Shaping an antibody Fv against a TusA family sulfurtransferase

The target was a small bacterial sulfurtransferase of the TusA family.

Target sequence: MDVKEDHLLDARGLKCPMPSVKTALALEQLESGGIVKVIIDDPVSRNDLPQWVKGNGHHVLGIEEKDDCVEVYVKKGGG

Starting antibody Fv: VH: DVKLVESGGGLVKPGGSLKLSCAASGFTIRKAYMSWVRQTPEKRLEWVAIILDGAGIAYYSDSVKGRFTISRDNAKNTLYLQMSSLKSEDTAMYYCTRSGPTARFGLAMAYWGQGTSVTVSS VL: DIQMTQSPASLSASVGETVTITCRASGNIGNDLAWYQQKQGKSPQLLVYNANNLADGVPSRFSGSGSGTQYSLKINSLQPEDFGSYYCQHLWGSPFTFGGGTKLEIK

Predicted structure:
Amino acid sequence: MDVKEDHLLDARGLKCPMPSVKTALALEQLESGGIVKVIIDDPVSRNDLPQWVKGNGHHVLGIEEKDDCVEVYVKKGGG
Amino acid sequence: DVKLVESGGGLVKPGGSLKLSCAASGFTIRKAYMSWVRQTPEKRLEWVAIILDGAGIAYYSDSVKGRFTISRDNAKNTLYLQMSSLKSEDTAMYYCTRSGPTARFGLAMAYWGQGTSVTVSS
Amino acid sequence: DIQMTQSPASLSASVGETVTITCRASGNIGNDLAWYQQKQGKSPQLLVYNANNLADGVPSRFSGSGSGTQYSLKINSLQPEDFGSYYCQHLWGSPFTFGGGTKLEIK
């Protein structure tokens, strides 16, 4: 991604729904438009985190597959 | 003031179905993490299911997965637990819970209803 | 799944005494641990969240501590209203298992 995140959330080792819960906490600390890079390795969270993000009015800017994890770039919505 | 009121419990035979309700007031249910927790006759607490804020993604304990469905009606501000294929081990007091008011509480269950009793017996 | 081993299962104590209840998690839970109090005939109430933060309105004689897999709830100078049951719960990920409970009785 050619995007600079404002916050890195390393959520590897967390199981559903905790990547979504921790992402919510991280987004609360940012202004609208702020970007969180979320790193997850839980198979269920790979599908569920993007769904939670979109369902809560935020945006998935991109998803990067890595060897052992996935990096999800989340942009905080307007509110 | 946050208030949670469960209803719909009763006596049911094994294999039967029951739908529990939890009427919520003092907050918007769509914006909260809501759970069902049950307490067995032996006084053990068991988490049953959670529904997340927003899109309402749901998660279940293995003991109820495939048999129970957590849902909510945002217009009525009401949480539900549809129970099917009931077993004697499902006998418990069922509590509706809400996690704390901000994300700093994580999922800690800050608000509990009074419970509704479910008895599964032949 | 992470299991919570809570001890003791029951405890007798007098008003004014200090007691400690422990929970051991079968894996690291990152301080995502809550303590609840349940008085006879009532619903559970949150006492402690995130291992060591008191919920609103909880007296300062209660304190939570621990990290990793070992956690404790300490009650200093027991009062009559403190008798009842206590439960820990991890909130690290689904399933959110509770400890087996501790019944605290007046001696």

The site comprised a loop from Leu14 to Pro17, a helical stretch from Met18 to Glu28, and a second helical patch including Asp48, Gln51, Trp52, Gly55 and Asn56. Below, H: and L: mark the antibody's heavy and light chains, unprefixed residues belong to the target, and numbering is sequential along each chain. The structures and the effect of every substitution were computed, not measured. Each candidate was built on the best design so far, called the reference, and compared with it.

The first candidate combined H:Tyr59Gly and H:Leu107Arg. The tyrosine had packed against Cys16 and Pro17 and hydrogen bonded to Asp48, while the leucine had rested on Met18 and Val21. Predicted affinity went down. Glycine only grazed the loop, and arginine kept Val21 but brought its positive charge close to Lys22. Despite some new contacts elsewhere, the backbone hydrogen bond from L:Ser94 to Cys16 was lost too. Both the missing ring and the charge repulsion could have contributed.

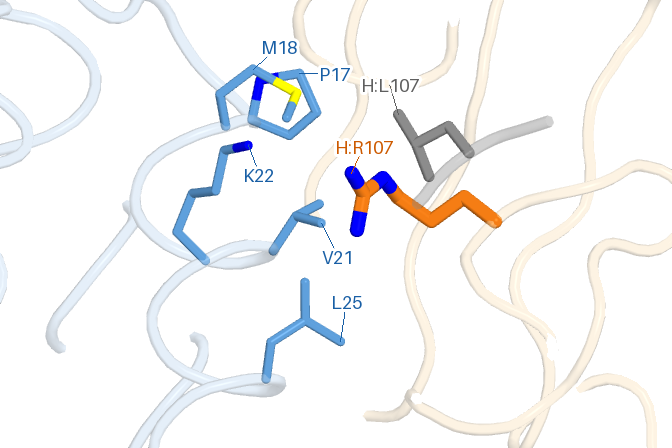
H:Leu107Arg beside Pro17, Met18, Val21, Lys22 and Leu25, with the old side chain gray, the new one orange and target residues blue. Each close-up shows one of several predicted models, with close polar atoms joined by dashes; a bond that most other predictions lack is treated as absent in the text.

The second candidate paired H:Leu107Phe, on the same Met18 and Val21 patch, with L:Gly93Ser, where glycine had brushed Lys15, Cys16 and Met18. Here, modelled binding got worse. Phenylalanine kept the leucine's partners, and serine only brushed Met18. Such similar contacts did not explain the drop.

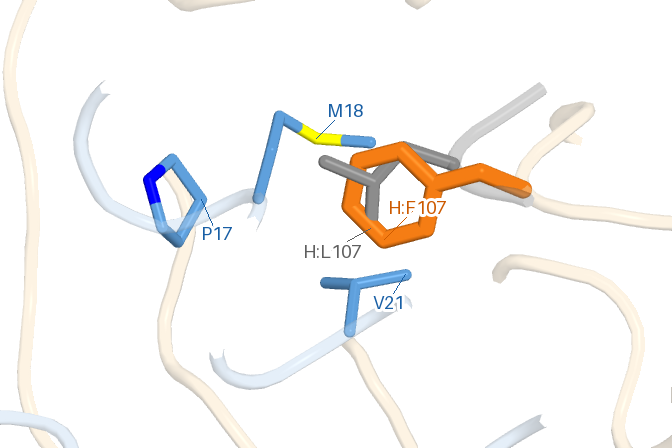
H:Leu107Phe with Pro17, Met18 and Val21.

Next came H:Ala103Leu and H:Arg104Gly in CDR-H3. Alanine had packed on Leu25 and hydrogen bonded to Glu28 through its backbone, and arginine had only skimmed Leu25. Against the reference, this variant was predicted to bind tighter, and it became the new reference. Leucine lay across Ala24, Leu25 and Glu28, without the hydrogen bond, while glycine still skimmed Leu25. A larger nonpolar side chain probably covered this helix better, though removing the arginine may also have helped.

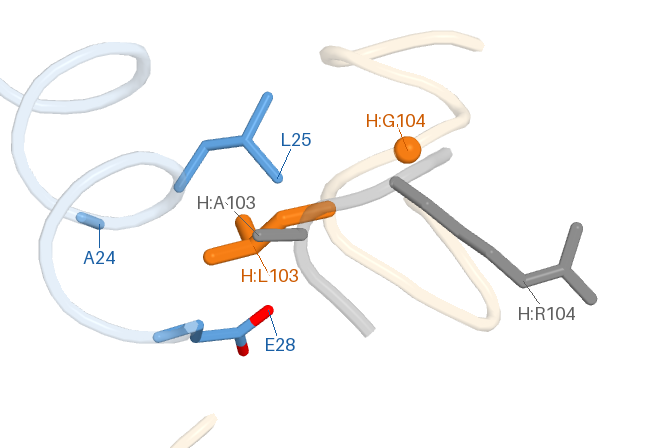
H:Ala103Leu and H:Arg104Gly with Ala24, Leu25 and Glu28.

The fourth candidate carried H:Leu52Tyr, H:Asp53Ser, L:Asp32Tyr and L:Ser94Trp. The original residues had, respectively, packed on Pro17 and Trp52, hydrogen bonded to Trp52, formed a salt bridge with Lys22, and made the backbone bond to Cys16. Once these were made, the predicted interaction was badly undermined. No reliable binding arrangement emerged. Disturbing so many anchors together was probably too much, but no single substitution could be blamed.

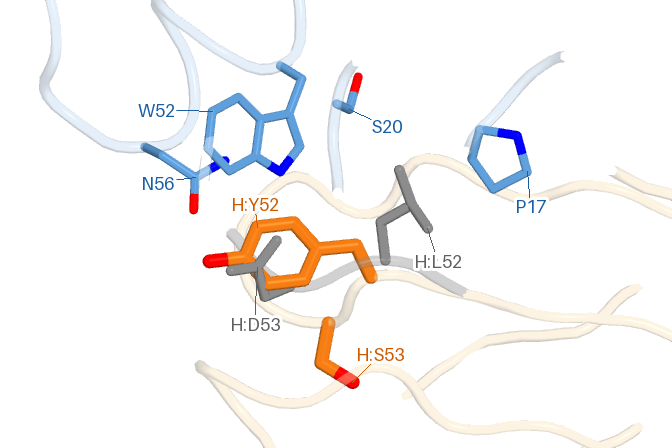
H:Leu52Tyr and H:Asp53Ser laid onto the earlier design's pose, with Pro17, Ser20, Trp52 and Asn56.

The fifth candidate introduced H:Ala55Phe and L:Leu91Trp. Alanine had lightly touched Gly55 and Asn56, and leucine had lightly touched Met18. This binder was expected to bind far more weakly than the reference. Phenylalanine did pack on Gly55, and tryptophan on Met18, so closer contact was not enough. The large rings may have crowded the edges of the interface.

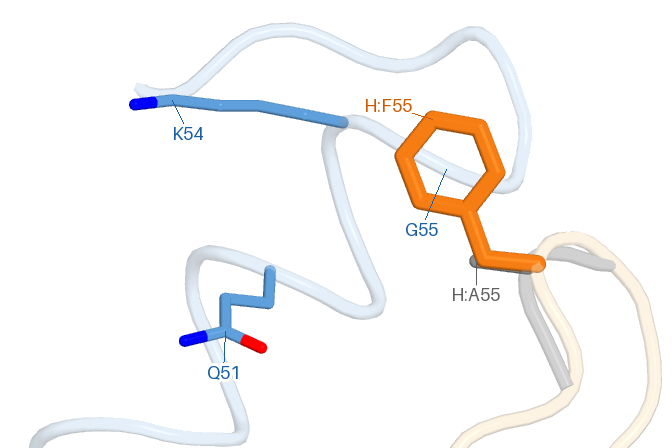
H:Ala55Phe with Gln51, Lys54 and Gly55.

The sixth candidate brought together H:Thr28Ile, H:Gly56Asp, L:Asp32Glu and L:Trp92Asn. Neither heavy-chain position had made steady contact, whereas L:Asp32 had paired with Lys22 and L:Trp92 had packed on Gly13 and Leu14. Computed affinity after these changes improved, and all four went into the reference. Glutamate kept the salt bridge and added packing on Met18, plausibly through its extra methylene. Asparagine only grazed Leu14 and Met18, suggesting that the tryptophan was dispensable. The new heavy-chain residues stayed off the target, although H:Asp53 gained a backbone hydrogen bond to Asn56. The credit belonged to the set as a whole.

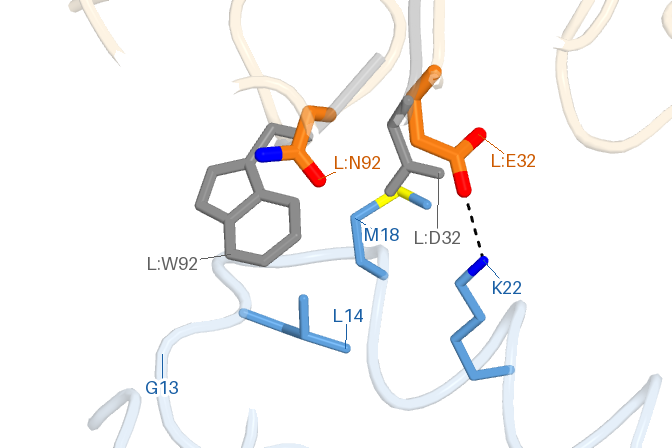
L:Trp92Asn and L:Asp32Glu with Gly13, Leu14, Met18 and Lys22.

The seventh candidate held H:Asp53Glu, H:Gly54Asp, H:Ile57Glu and L:Gly93Glu. H:Asp53 had bonded to Trp52 and Asn56, and H:Ile57 had packed on Asp48, Gln51 and Trp52. H:Gly54 had brushed Gly55 and Asn56, and L:Gly93 the stretch from Lys15 to Met18. Predicted affinity fell sharply. The complex could not be placed with confidence. One possible cause was swapping a nonpolar isoleucine for a negative charge beside Asp48; another was the loss of the flexible glycines.

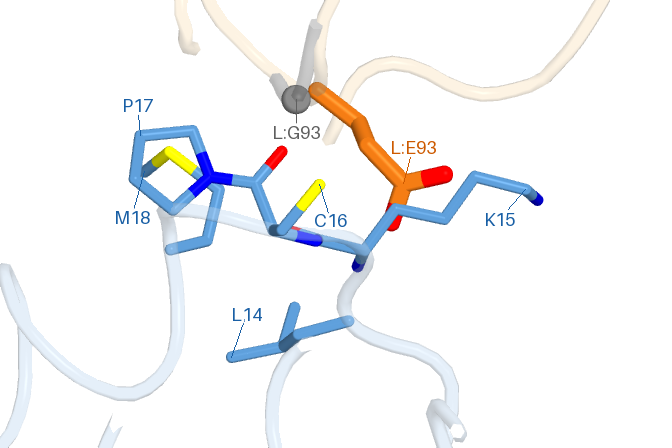
L:Gly93Glu laid onto the earlier design's pose, with Leu14, Lys15, Cys16, Pro17 and Met18.

The eighth candidate joined H:Ala55Arg with L:Phe96Asn. Alanine had been grazing Gln51, Trp52 and Gly55, and phenylalanine had packed on Pro17. When it came to this pair, modelled binding got much worse, with no dependable pose. Aromatic rings stack well on proline, and asparagine would be a poor replacement, though the long arginine may also have been hard to fit.

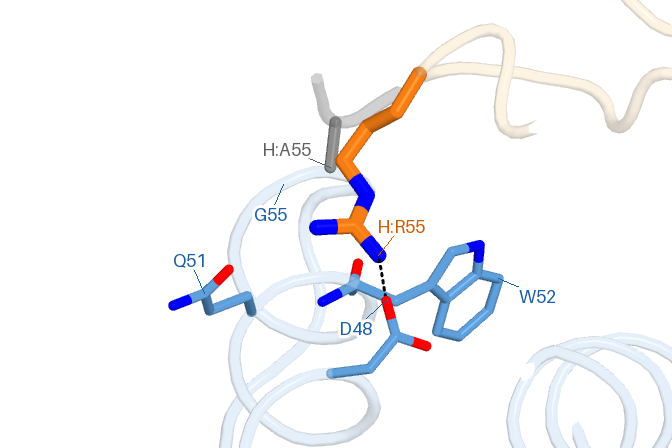
H:Ala55Arg with Asp48, Gln51, Trp52 and Gly55.

The ninth candidate made H:Arg30Asn and L:Gly30Asp. The arginine, initially hydrogen bonded to the Gly55 backbone, by now hardly reached it, and the glycine had no steady partner. Set beside the reference, the variant was predicted to bind tighter, and both substitutions were kept. Neither new residue made lasting contact, but H:Ala55 now packed on Gln51. Any benefit was probably indirect, perhaps through loop shape or overall charge.

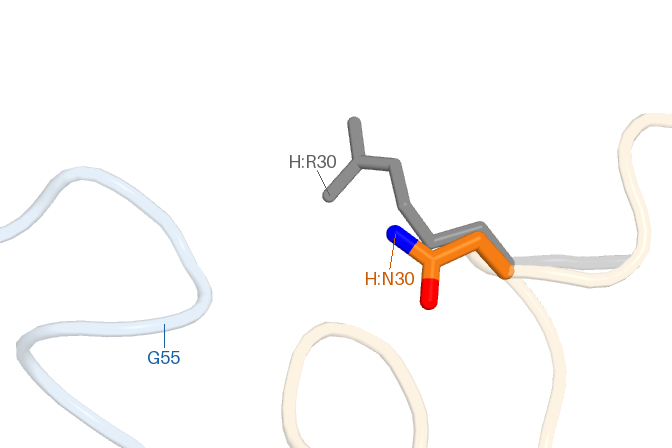
H:Arg30Asn with Gly55.

The tenth candidate used H:Tyr59Trp and L:Gly93Leu. Tyrosine had still linked Cys16 and Pro17 with Asp48, and glycine had lain lightly along Lys15 to Met18. With these in place, the computed interaction was severely weakened, and no convincing pose was found. Tryptophan is larger and lacks tyrosine's hydroxyl, while leucine added bulk beside the target loop. Either could have spoiled the fit.

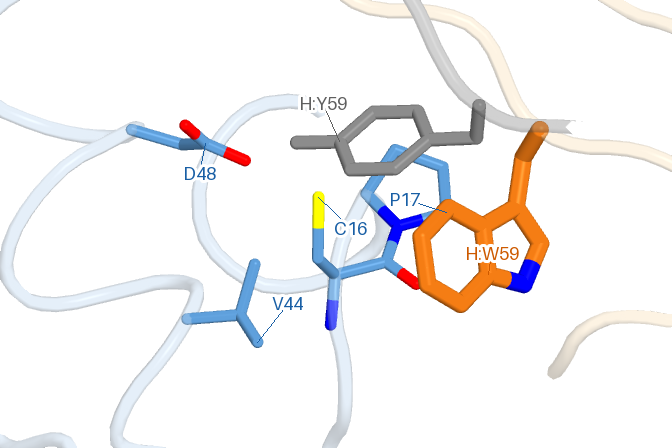
H:Tyr59Trp laid onto the earlier design's pose, with Cys16, Pro17, Val44 and Asp48.

The eleventh candidate combined H:Gly54Ala, at the light contact with Gly55 and Asn56, and L:Ser94Phe, at the backbone bond to Cys16. It was predicted to bind far more weakly than the reference. The pose shifted: phenylalanine packed on Pro17 and Met18 without the Cys16 bond, and alanine had no steady contact. CDR-H3 gained packing on Ala24 and Leu25, but H:Leu52 left Trp52, and H:Asp53 lost its bonds to Trp52 and Asn56. The new packing apparently could not replace those anchors.

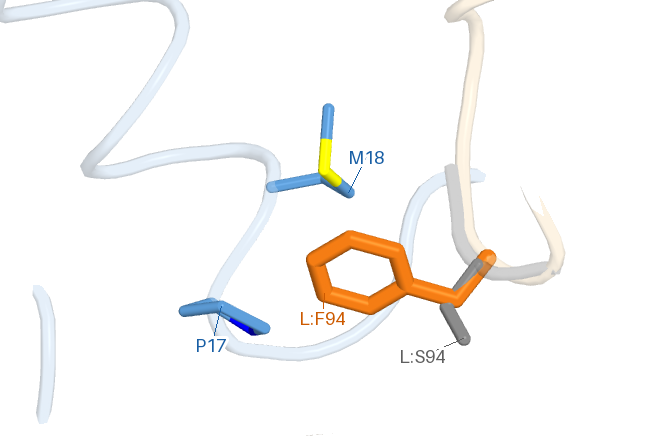
L:Ser94Phe with Pro17 and Met18, the old binder laid onto the new pose.

The twelfth candidate changed the same glycine by Asn56 and serine by Cys16, this time as H:Gly54His and L:Ser94Tyr. Expected affinity was greatly reduced. Histidine packed on Asn56, tyrosine kept the backbone bond and packed on Cys16, and H:Tyr59 added packing on Asp48, although H:Ala55 lost its packing on Gln51. These contacts did not account for so large a drop. H:Gly54 may have supported a turn that other residues adopt poorly, or position L:94 may have lacked room for a ring.

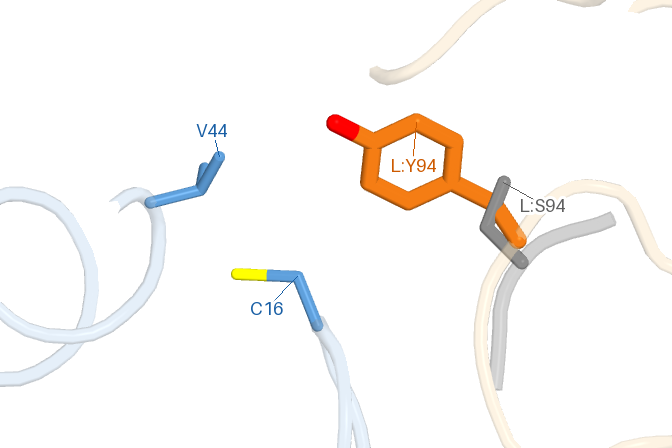
L:Ser94Tyr with Cys16 and Val44.

The thirteenth candidate altered CDR-L3 with L:Gly93Ile and L:Phe96Trp. Glycine had skimmed Lys15 to Met18, and phenylalanine had sat on Pro17. Predicted affinity went down steeply. Tryptophan reached both Pro17 and Met18, while isoleucine only brushed Gly13, Leu14 and Met18. L:Ser94 lost its Cys16 bond and L:Glu32 its Met18 packing, so the added bulk probably pushed the loop out of position.

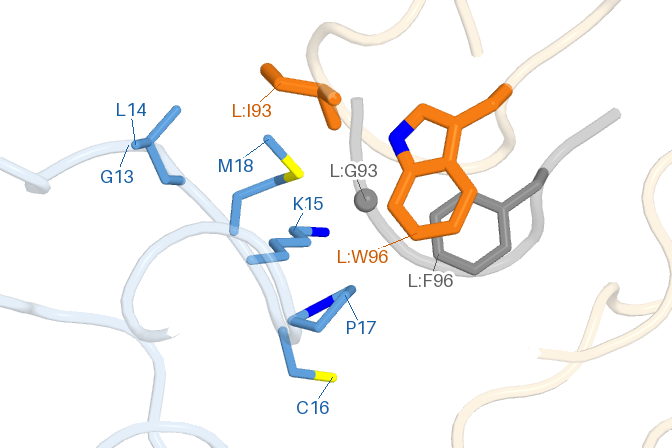
L:Gly93Ile and L:Phe96Trp with Gly13, Leu14, Lys15, Cys16, Pro17 and Met18.

The fourteenth candidate paired H:Tyr59Leu with L:Gly93Ser, replacing the ring that touched Cys16, Pro17 and Asp48 and the glycine beside the target loop. Modelled binding got far worse, and no trustworthy pose remained. Leucine could not hydrogen bond to Asp48 through its side chain, a loss shared with the glycine variant. Serine had also appeared in an earlier weaker candidate, so it may have contributed.

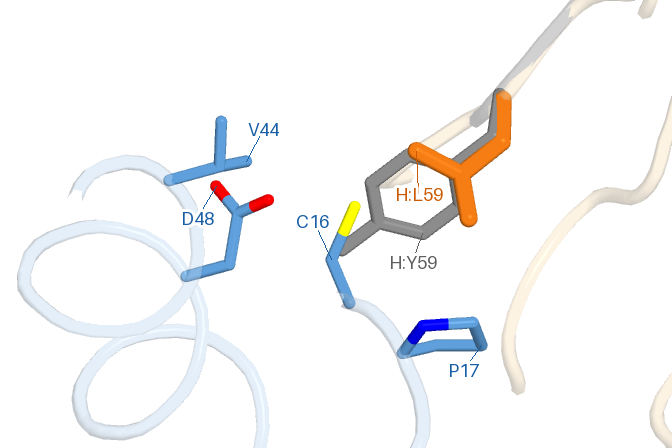
H:Tyr59Leu laid onto the earlier design's pose, with Cys16, Pro17, Val44 and Asp48.

The fifteenth candidate carried H:Ala55Met and H:Leu103Phe. Alanine had packed on Gln51, and leucine on Ala24 and Glu28. Compared with the reference, the variant was predicted to bind much more weakly. Methionine added Gly55 and phenylalanine added Leu25, so lost contacts were not the explanation. As in the other candidates that enlarged H:Ala55, crowding was plausible, though the phenylalanine could equally have been responsible.

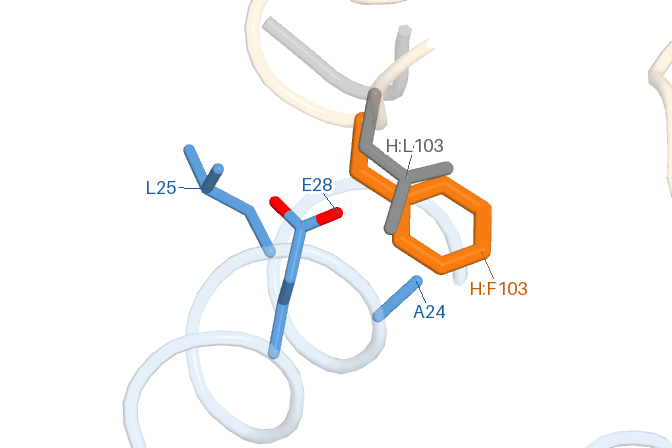
H:Leu103Phe with Ala24, Leu25 and Glu28.

The best design overall was therefore the ninth candidate, with a confidently modelled interface and far better predicted binding than the start. It carried H:Thr28Ile, H:Arg30Asn, H:Gly56Asp, H:Ala103Leu, H:Arg104Gly, L:Gly30Asp, L:Asp32Glu and L:Trp92Asn.

Final sequence: VH: DVKLVESGGGLVKPGGSLKLSCAASGFIINKAYMSWVRQTPEKRLEWVAIILDGADIAYYSDSVKGRFTISRDNAKNTLYLQMSSLKSEDTAMYYCTRSGPTLGFGLAMAYWGQGTSVTVSS VL: DIQMTQSPASLSASVGETVTITCRASGNIDNELAWYQQKQGKSPQLLVYNANNLADGVPSRFSGSGSGTQYSLKINSLQPEDFGSYYCQHLNGSPFTFGGGTKLEIK

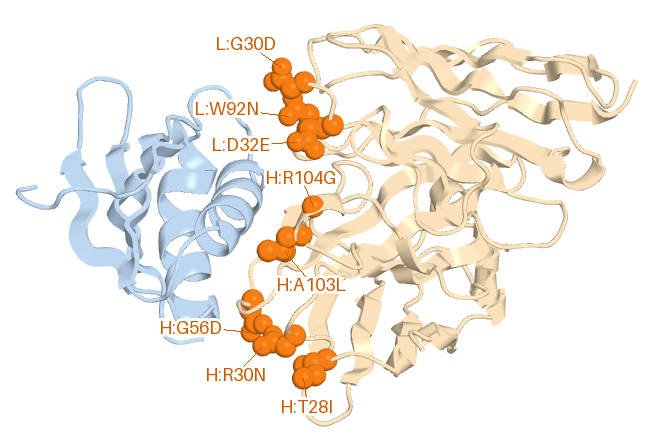
The whole final complex, with the target pale blue, the binder pale orange and side chains that differ from the start as orange spheres.

Taken together, the predictions favored enclosing Pro17 with H:Leu52, H:Tyr59 and L:Phe96, while keeping the tyrosine's hydrogen bond to Asp48 and the L:Ser94 backbone bond to Cys16. Around Trp52, they favored nonpolar H:Leu52 and H:Ile57 alongside the hydrogen bonds of H:Asp53. Val21 was covered by H:Tyr33 and H:Leu107, and Ala24 and Glu28 by a medium-sized aliphatic side chain, H:Leu103. Lys22 suited an acidic partner, with L:Glu32 also reaching Met18.

The predictions disfavored positive charge near Lys22, extra acidity beside Asp48, and larger residues at H:Gly54, H:Ala55, L:Gly93 and L:Ser94. Since substitutions always came in groups, each of those warnings remained an inference. The broad pattern favored preserving the anchors and keeping their neighbors small, because added bulk often made new contacts while predicted binding fell.